The target was holo-[acyl-carrier-protein] synthase from Candidatus Acetothermia bacterium.

Target sequence: MTQIGIDAVEVTRMKEVCSRRGDRFLYRVFTHAEVDYAFRARGDRRFERLAGRFALKEALIKAWGRGIPFSEIEVENDPAGRPVVRCRRVRGRITASLTHTRRLAVGCVLLETEVTSSPPCRSG

Starting minibinder sequence: GKFFDFEFPDPETAEETELFRGLPEDVRLDVRAALKVARIALRRGLGPLTFDVKLPKDDTLVRIRVQ

Computed backbone of the complex, before any changes:
């Protein structure tokens, strides 16, 4: 079974929300590792990085079709700099892409799950 | 709200098309993100695919269909 999600996030909106809501919002949405990654950058690039992570988390939630607390989703970069999205709640292979400018981040997720997602009664 | 529906029958060459080059920047970013995933998915035999994205500023819906 294949599910798809795509989401676009404005960098300025991310900056505005972070400024207005502070650290409580930041750590409600992002893991400590994600905040550390973002804040290694300077200036508005911090919010470009956060917008990218947020767009990927939203894309995963859309592909999954059910709510997931944002802090349960972790986005990393592999050695080639490509995004890797992990979430224990989500069973399946997650493939991700991120495309961005200084103004906009677009995250896309492909989720491959088992063909049958029904409860155990189908296995009998 | 506006609605755009784009078809890219070959995601491997889609960025070389005049259709793609003529898109507004924000729409091109959406299409590029979708194409990266689509290329992987289609190589895995998981096509065809449809991506729907709402632009954050004006609720414009962009539909991207790949074969």
């Amino acid at each position: 079974m294949t599910q798809i999600g795509i989401d676009a996030v404005e960098v300025t909106r991310m900056k505005e929300v972070c400024s207005r809501r502070g650290d409580r919002f930041l750590y409600r949405v992002f893991t400590h590792a994600e905040v550390d990654y973002a804040f290694r950058a300077r200036g508005d690039r911090r919010f470009e990085r956060l917008a990218g992570r947020f767009a990927l988390k939203e894309a995963l939630i859309k592909a999954w079709g059910r709510g997931i607390p944002f802090s349960e989703i972790e986005v990393e970069n592999d050695p080639a700099g490509r995004p890797v999205v992990r979430c224990r709640r989500v069973r399946g292979r997650i493939t991700a892409s991120l495309t961005h400018t200084r103004r906009l981040a677009v995250g896309c997720v492909l989720l491959e799950t088992e063909v049958t997602s029904s409860p155990p009664c189908r296995s009998g | 709200g506006k609605f755009f529906d784009f078809e890219f029958p070959d995601p491997e060459t889609a960025e070389e098309t005049e259709l793609f080059r003529g898109l507004p920047e924000d729409v091109r970013l959406d299409v590029r993100a979708a194409l990266k995933v689509a290329r992987i998915a289609l190589r895995r035999g998981l096509g065809p695919l449809t991506f729907d994205v709402k632009l954050p500023k004006d609720d414009t819906l962009v539909r991207i269909r790949v074969q």

All structures and all gains or losses in binding described here were computed predictions, and none was checked by experiment.

## Mutant 1: positions 26 and 56

The binder received D26→E in helix 3 and P56→G in a loop. D26 had formed a salt bridge with target R103 and touched L104, while P56 had rested against target A8, E10 and L104. The mutant ranked far lower than the starting design, which remained the reference. No reliable pose emerged. Glycine may have cost the loop both packing and rigidity, although its effect was not isolated.

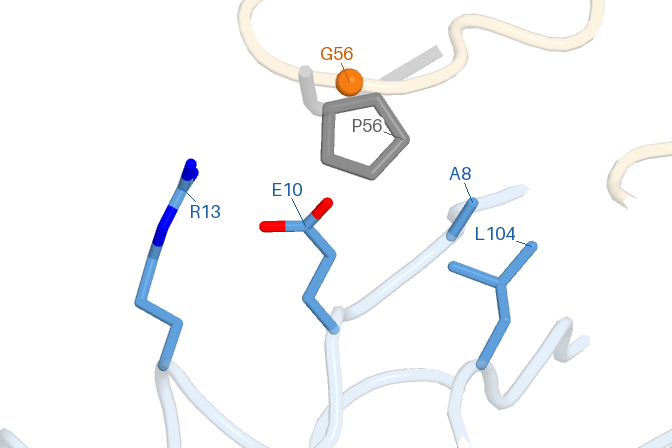
P56→G overlaid on the reference pose, with the old side chain gray, the new residue orange, and target A8, E10, R13 and L104 blue. Each close-up shows one of several predicted models, with close polar atoms joined by dashes; some don't hold up in repeat predictions, and the text doesn't count them.

## Mutant 2: positions 33 and 53

A33→V in helix 3 was paired with V53→I in strand 2. A33 had touched target V106 and made a backbone hydrogen bond to S97; V53 had contacted target I6. The pair ranked lower than the reference and could not be placed with confidence. Both mutations added bulk, so crowding was plausible at either site.

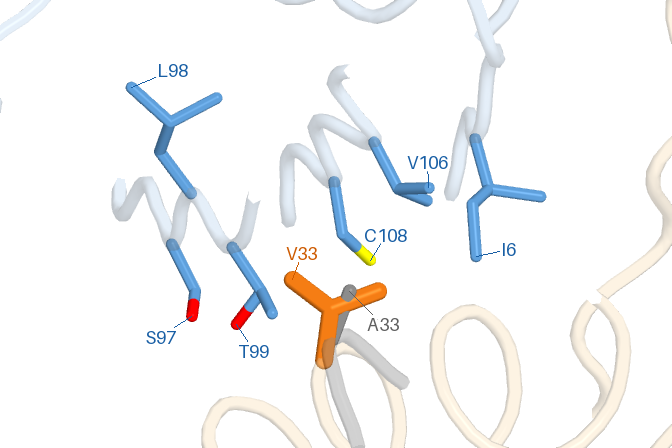
A33→V beside target S97, T99, V106 and C108.

## Mutant 3: positions 44 and 46

R44→D altered helix 3, and L46→I the following loop. R44 had lain against the like-charged target R93, hydrogen-bonded to T95 and formed a salt bridge with E112, which binder L46 also touched. This mutant ranked far lower, with no dependable pose. Aspartate may have replaced attraction to target E112 with repulsion.

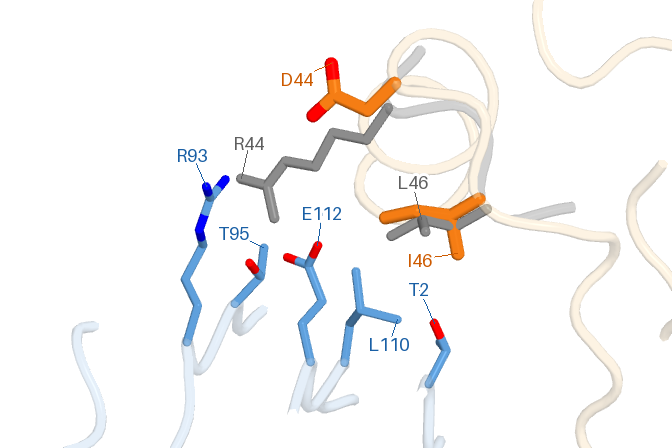
R44→D and L46→I overlaid on the reference pose near target R93, T95 and E112.

## Mutant 4: positions 29 and 52

L29→V in helix 3 accompanied D52→Y in strand 2. L29 had nestled among target T99, T101 and L104, whereas D52 had only grazed target I6. The result ranked far lower, and its binding geometry was uncertain. Valine, shorter and less suited to a helix, perhaps failed to fill the space left by leucine.

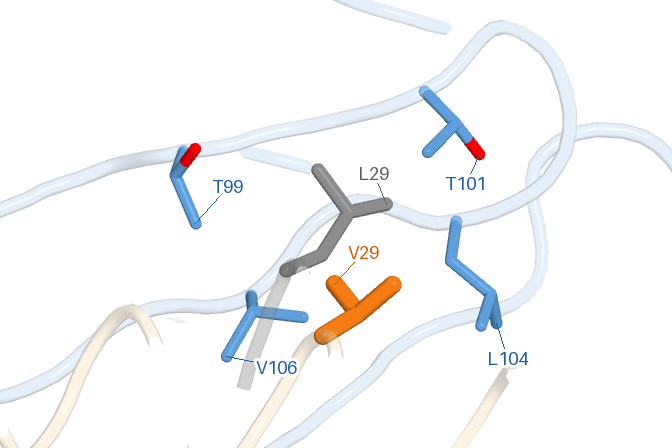
L29→V with target T99, T101, L104 and V106.

## Mutant 5: positions 6 and 42

F6→V in strand 1 and L42→K in helix 3 replaced residues that had no persistent contact with the target. The mutant ranked far higher and became the reference, carrying both mutations forward. Neither new residue engaged the target, but binder L29 gained target V106, binder V53 gained target D7, and binder A41 eased away from target L110. The binder may have settled differently, though the contacts did not reveal which mutation mattered.

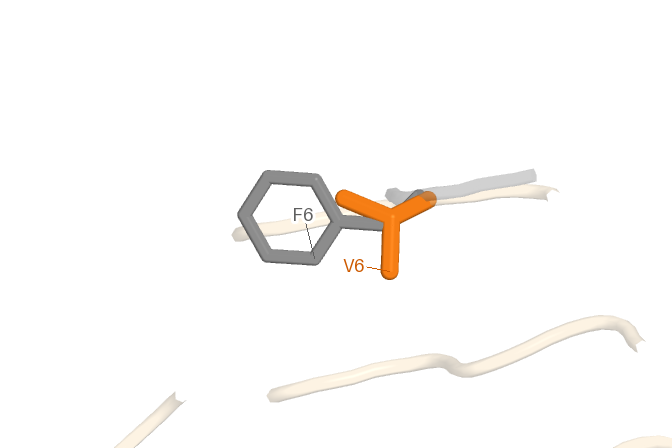
F6→V, with no target residue near enough to be drawn.

## Mutant 6: positions 26 and 57

D26→E was combined with K57→R in a loop. D26 had paired with target R103 and touched L104, and K57 had sat near the positive charge of that same arginine. Ranking higher, this mutant became the reference, and both mutations were kept. E26 retained target L104 but lost the salt bridge. R57, still near target R103, lay against target E10 and formed a salt bridge with it, while binder D30 gained contact with target V106. The new charge pair may have helped, but neither mutation was tested alone.

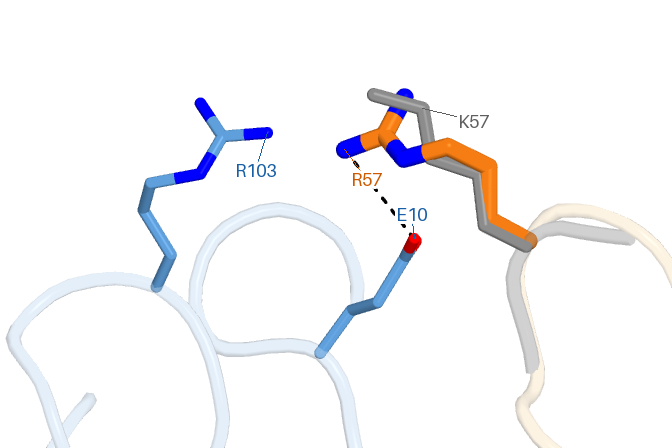
K57→R near target E10 and R103.

## Mutant 7: positions 29 and 52

L29→Y came with D52→Q. In the reference, L29 contacted target T99, H100, T101, L104 and V106, and D52 brushed target I6. The combination ranked far lower. Y29 reached only target T99, T101 and L104, while Q52 stayed marginal. A flat, rigid ring probably matched this patch less well than leucine, although a cost from Q52 could not be excluded.

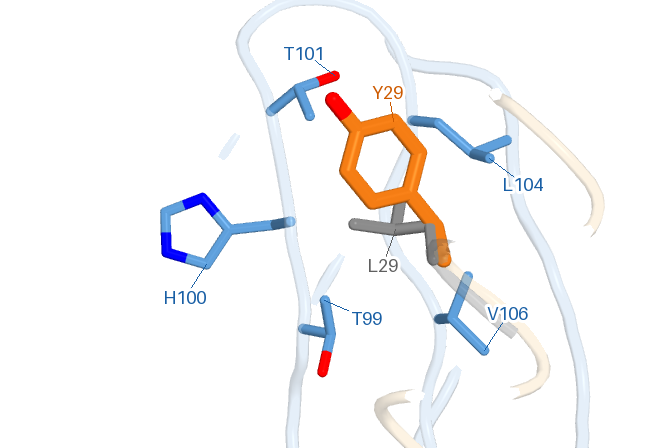
L29→Y among target T99, H100, T101, L104 and V106.

## Mutant 8: positions 29 and 44

L29→W and R44→Q changed two distant parts of helix 3: the leucine seated around target T99 and L104, and the arginine that met target R93, T95 and E112. Together they ranked far lower, and no trustworthy pose was found. Tryptophan may have been too large, and neutral glutamine could not have kept the salt bridge.

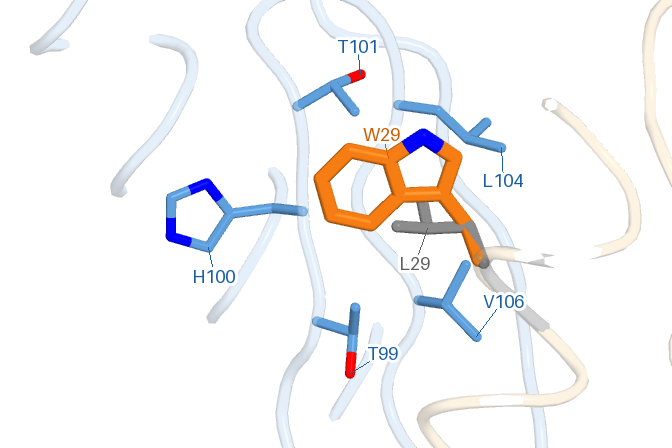
L29→W overlaid on the reference pose beside target T99, H100, T101, L104 and V106.

## Mutant 9: position 55

L55→I changed a strand 2 residue that had only skimmed target A8. It ranked far lower. I55 had no lasting target contact, and binder E26, V53 and R57 lost their packing against target L104, D7 and E10, respectively. Moving the side-chain branch closer to the backbone may have shifted the strand and its neighbours.

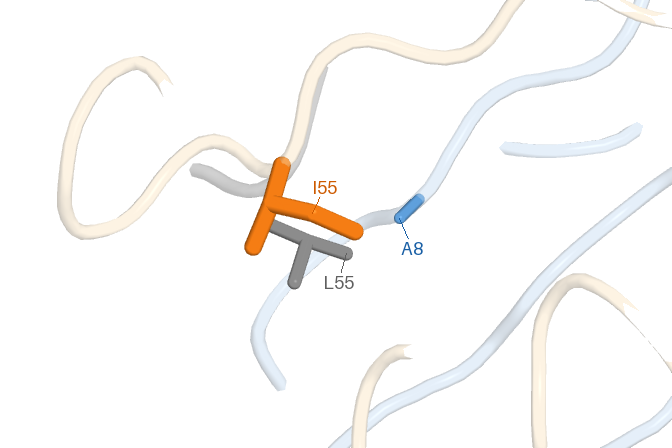
L55→I next to target A8.

## Mutant 10: positions 33 and 36

A33→W and K36→I fell on successive turns of helix 3. A33 had touched target V106 and made backbone hydrogen bonds to S97 and T99. K36 had lain along target S97, hydrogen-bonding to T99 and the backbone of L98. The mutant ranked far lower and lacked a credible pose. Tryptophan probably held the helix off the target's sheet, and isoleucine offered no side-chain hydrogen bond donor.

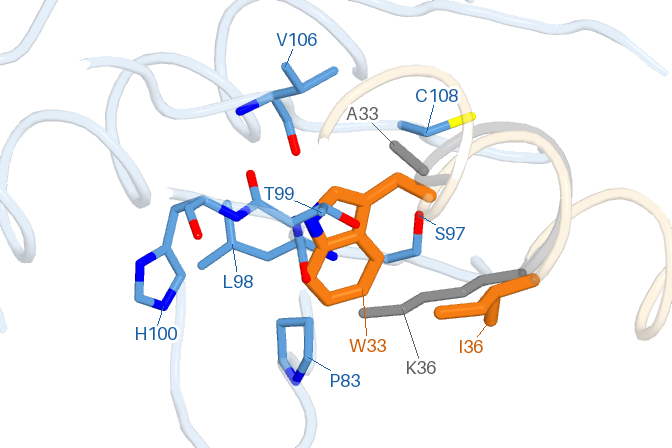
A33→W and K36→I overlaid on the reference pose near target S97, L98, T99 and V106.

## Mutant 11: position 4

F4→Y added a hydroxyl to a strand 1 residue with no sustained target contact. The mutant ranked far lower. Y4 did not engage the target either, so the contacts left the result unexplained.

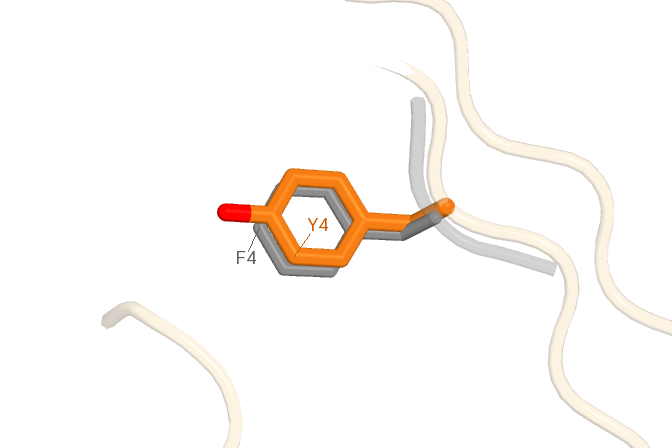
F4→Y, with no target residue close enough to show.

## Mutant 12: position 33

A33→V was made alone, at the alanine that met target S97, T99 and V106. Against the current reference it ranked far lower. V33 touched target S97, T99, V106, G107 and C108, but binder L29 lost target T99, H100 and V106. The larger side chain seemed to act as a wedge, gaining contacts at the expense of the leucine one turn away.

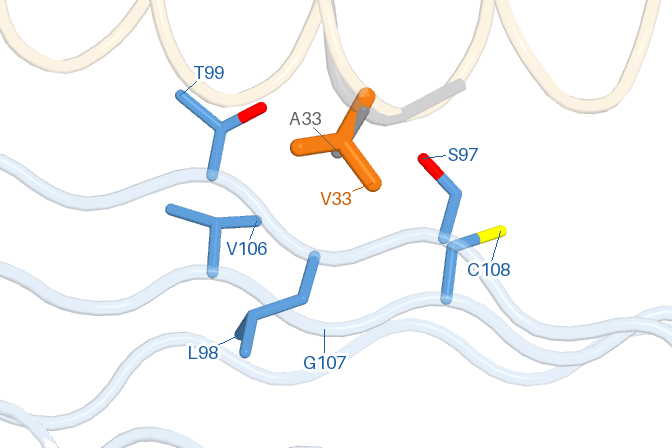
A33→V against target S97, T99, V106, G107 and C108.

## Mutant 13: positions 51 and 57

F51→V in strand 2 was joined by R57→Y. F51 had covered target I4 and C108, and R57 had paired with target E10. This design ranked far lower. V51 touched target I4, G5 and I6 but no longer C108. Y57 contacted target E10 and L104 and hydrogen-bonded to the backbone of R103. These contacts apparently did not make up for losing the ring at 51, the charge at 57, or both.

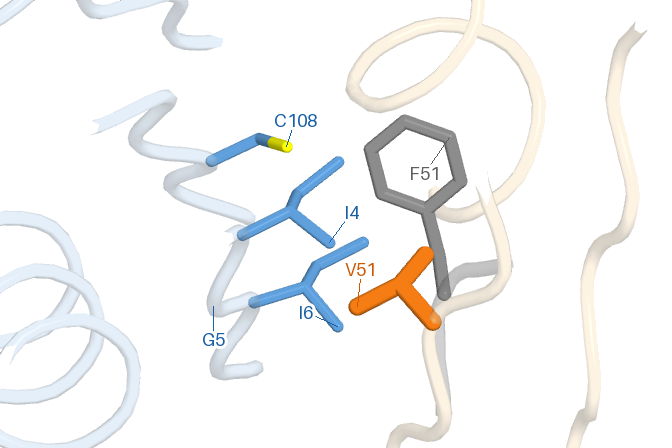
F51→V with target I4, G5, I6 and C108.

## Mutant 14: position 41

A41→V enlarged a helix 3 residue that had been in faint contact with target L110. The mutant ranked far lower, and its placement was unresolved. A branched side chain may have crowded this site or destabilized the helix.

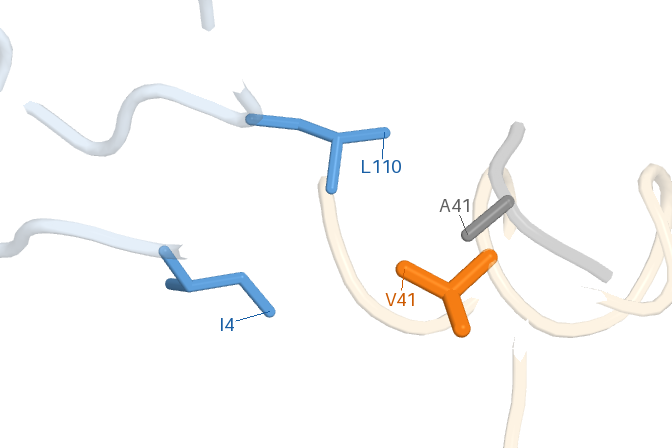
A41→V near target I4 and L110.

## Mutant 15: positions 33 and 51

A33→F put a ring where alanine had met target S97, T99 and V106, while F51→L removed one from target I4 and C108. The exchange ranked far lower and gave no reliable pose. Crowding at position 33 would agree with the valine and tryptophan mutants, although L51 may also have contributed.

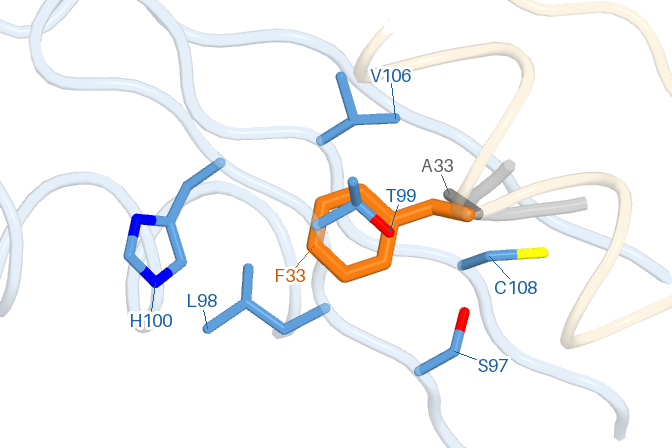
A33→F overlaid on the reference pose beside target S97, T99, V106 and C108.

## Mutant 16: positions 44 and 46

R44→Y and L46→K replaced both residues that had touched target E112, with R44 also reaching target R93 and T95. They ranked far lower, leaving the binding mode uncertain. A positive charge in the loop apparently could not stand in for the original arginine and leucine.

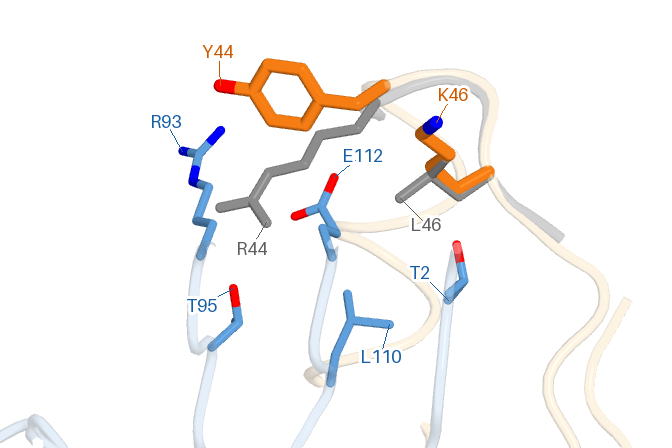
R44→Y and L46→K overlaid on the reference pose near target R93, T95 and E112.

## Mutant 17: position 26

E26→Q neutralized a residue resting on target L104. It ranked far lower, although Q26 kept that contact. Packing did not explain the drop; glutamate may have offered longer-range attraction to target R103 or stabilized the binder itself.

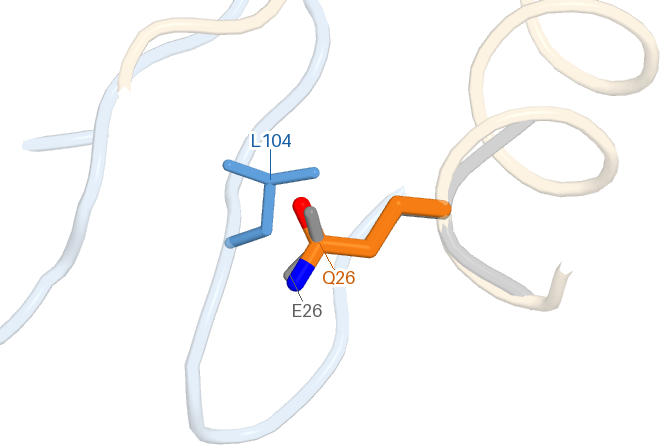
E26→Q beside target L104.

## Mutant 18: positions 29 and 57

L29→H and R57→K changed the leucine seated around target T99 and L104 and the arginine paired with target E10. The mutant ranked far lower and could not be positioned reliably. Histidine was probably a poor match in shape and polarity, and the return to lysine may have added to the loss.

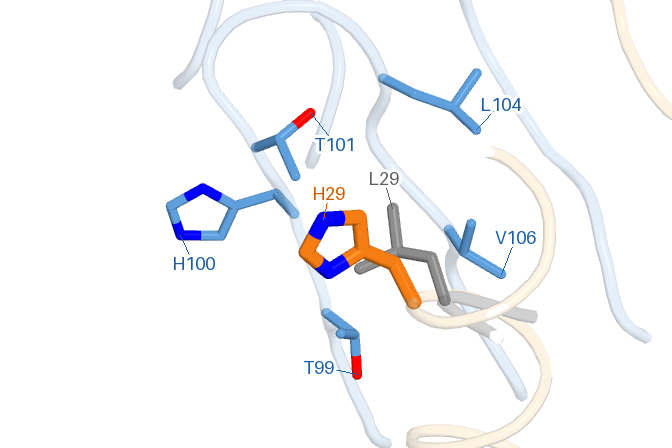
L29→H overlaid on the reference pose among target T99, H100, T101, L104 and V106.

## Mutant 19: position 30

D30→A trimmed a helix 3 residue lying against target V106. The mutant ranked higher and became the reference. A30 kept that contact, while binder R57 lost its packing and salt bridge with target E10. Alanine likely suited both the helix and its nonpolar neighbour better than a carboxylate, which is costly to shield from water.

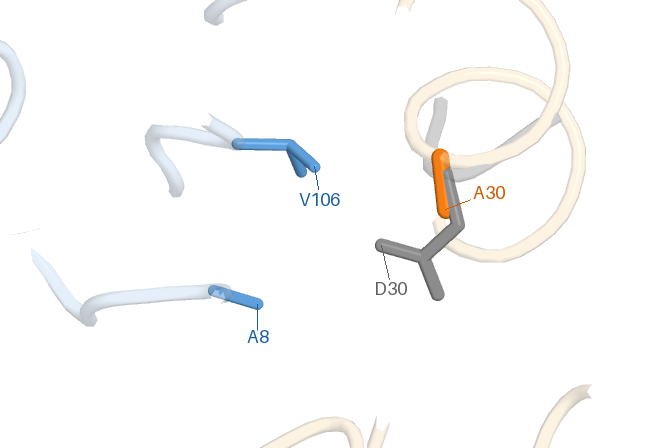
D30→A near target A8 and V106.

## What the target favored

Mutant 19 was the best design overall. It carried F6→V, D26→E, D30→A, L42→K and K57→R, ranked far higher than the start, and had a confidently predicted interface.

Final sequence: GKFFDVEFPDPETAEETELFRGLPEEVRLAVRAALKVARIAKRRGLGPLTFDVKLPRDDTLVRIRVQ

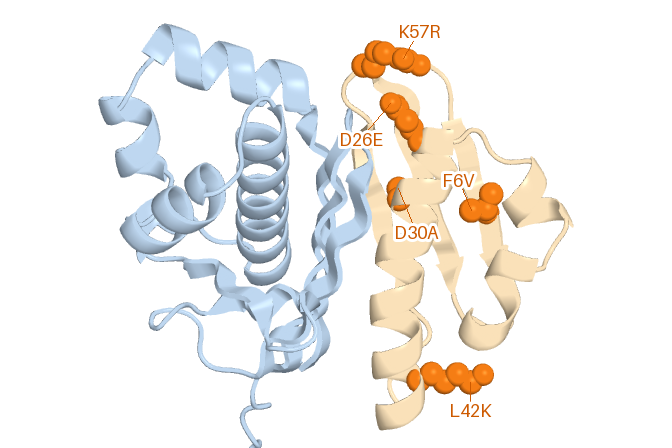
The final complex, with the target pale blue, the binder pale orange, and side chains that differ from the start as orange spheres.

The predictions favored a helix and a strand laid closely against the target's sheet. On the helix, they preferred leucine at 29 for the patch around target T99 and L104, and alanine at 30 and 33 beside target V106. Binder K36 hydrogen-bonded to the backbone of target L98, and binder R44 reached target T95 and E112. Long, positive side chains appeared to suit both sites, though neither was changed alone.

Nonpolar residues supplied much of the remaining interface. Binder V37 and I40 covered target C108, L110 and T95; binder L49, F51 and V53 lined target I4 and I6; and binder P56 met target A8, E10 and L104. At the edge, binder E25 paired with target R103, and glutamate was preferred to glutamine at 26. The salt bridge to target E10 appeared dispensable.

The rankings argued against enlarging binder A33 or A41, and every mutant that replaced binder L29 ranked far lower, though each carried a second mutation. Even conservative changes with little or no target contact, F4→Y and L55→I, greatly weakened predicted binding. Overall, the models favored side chains that let the helix sit close, even where a larger one would have touched more of the target.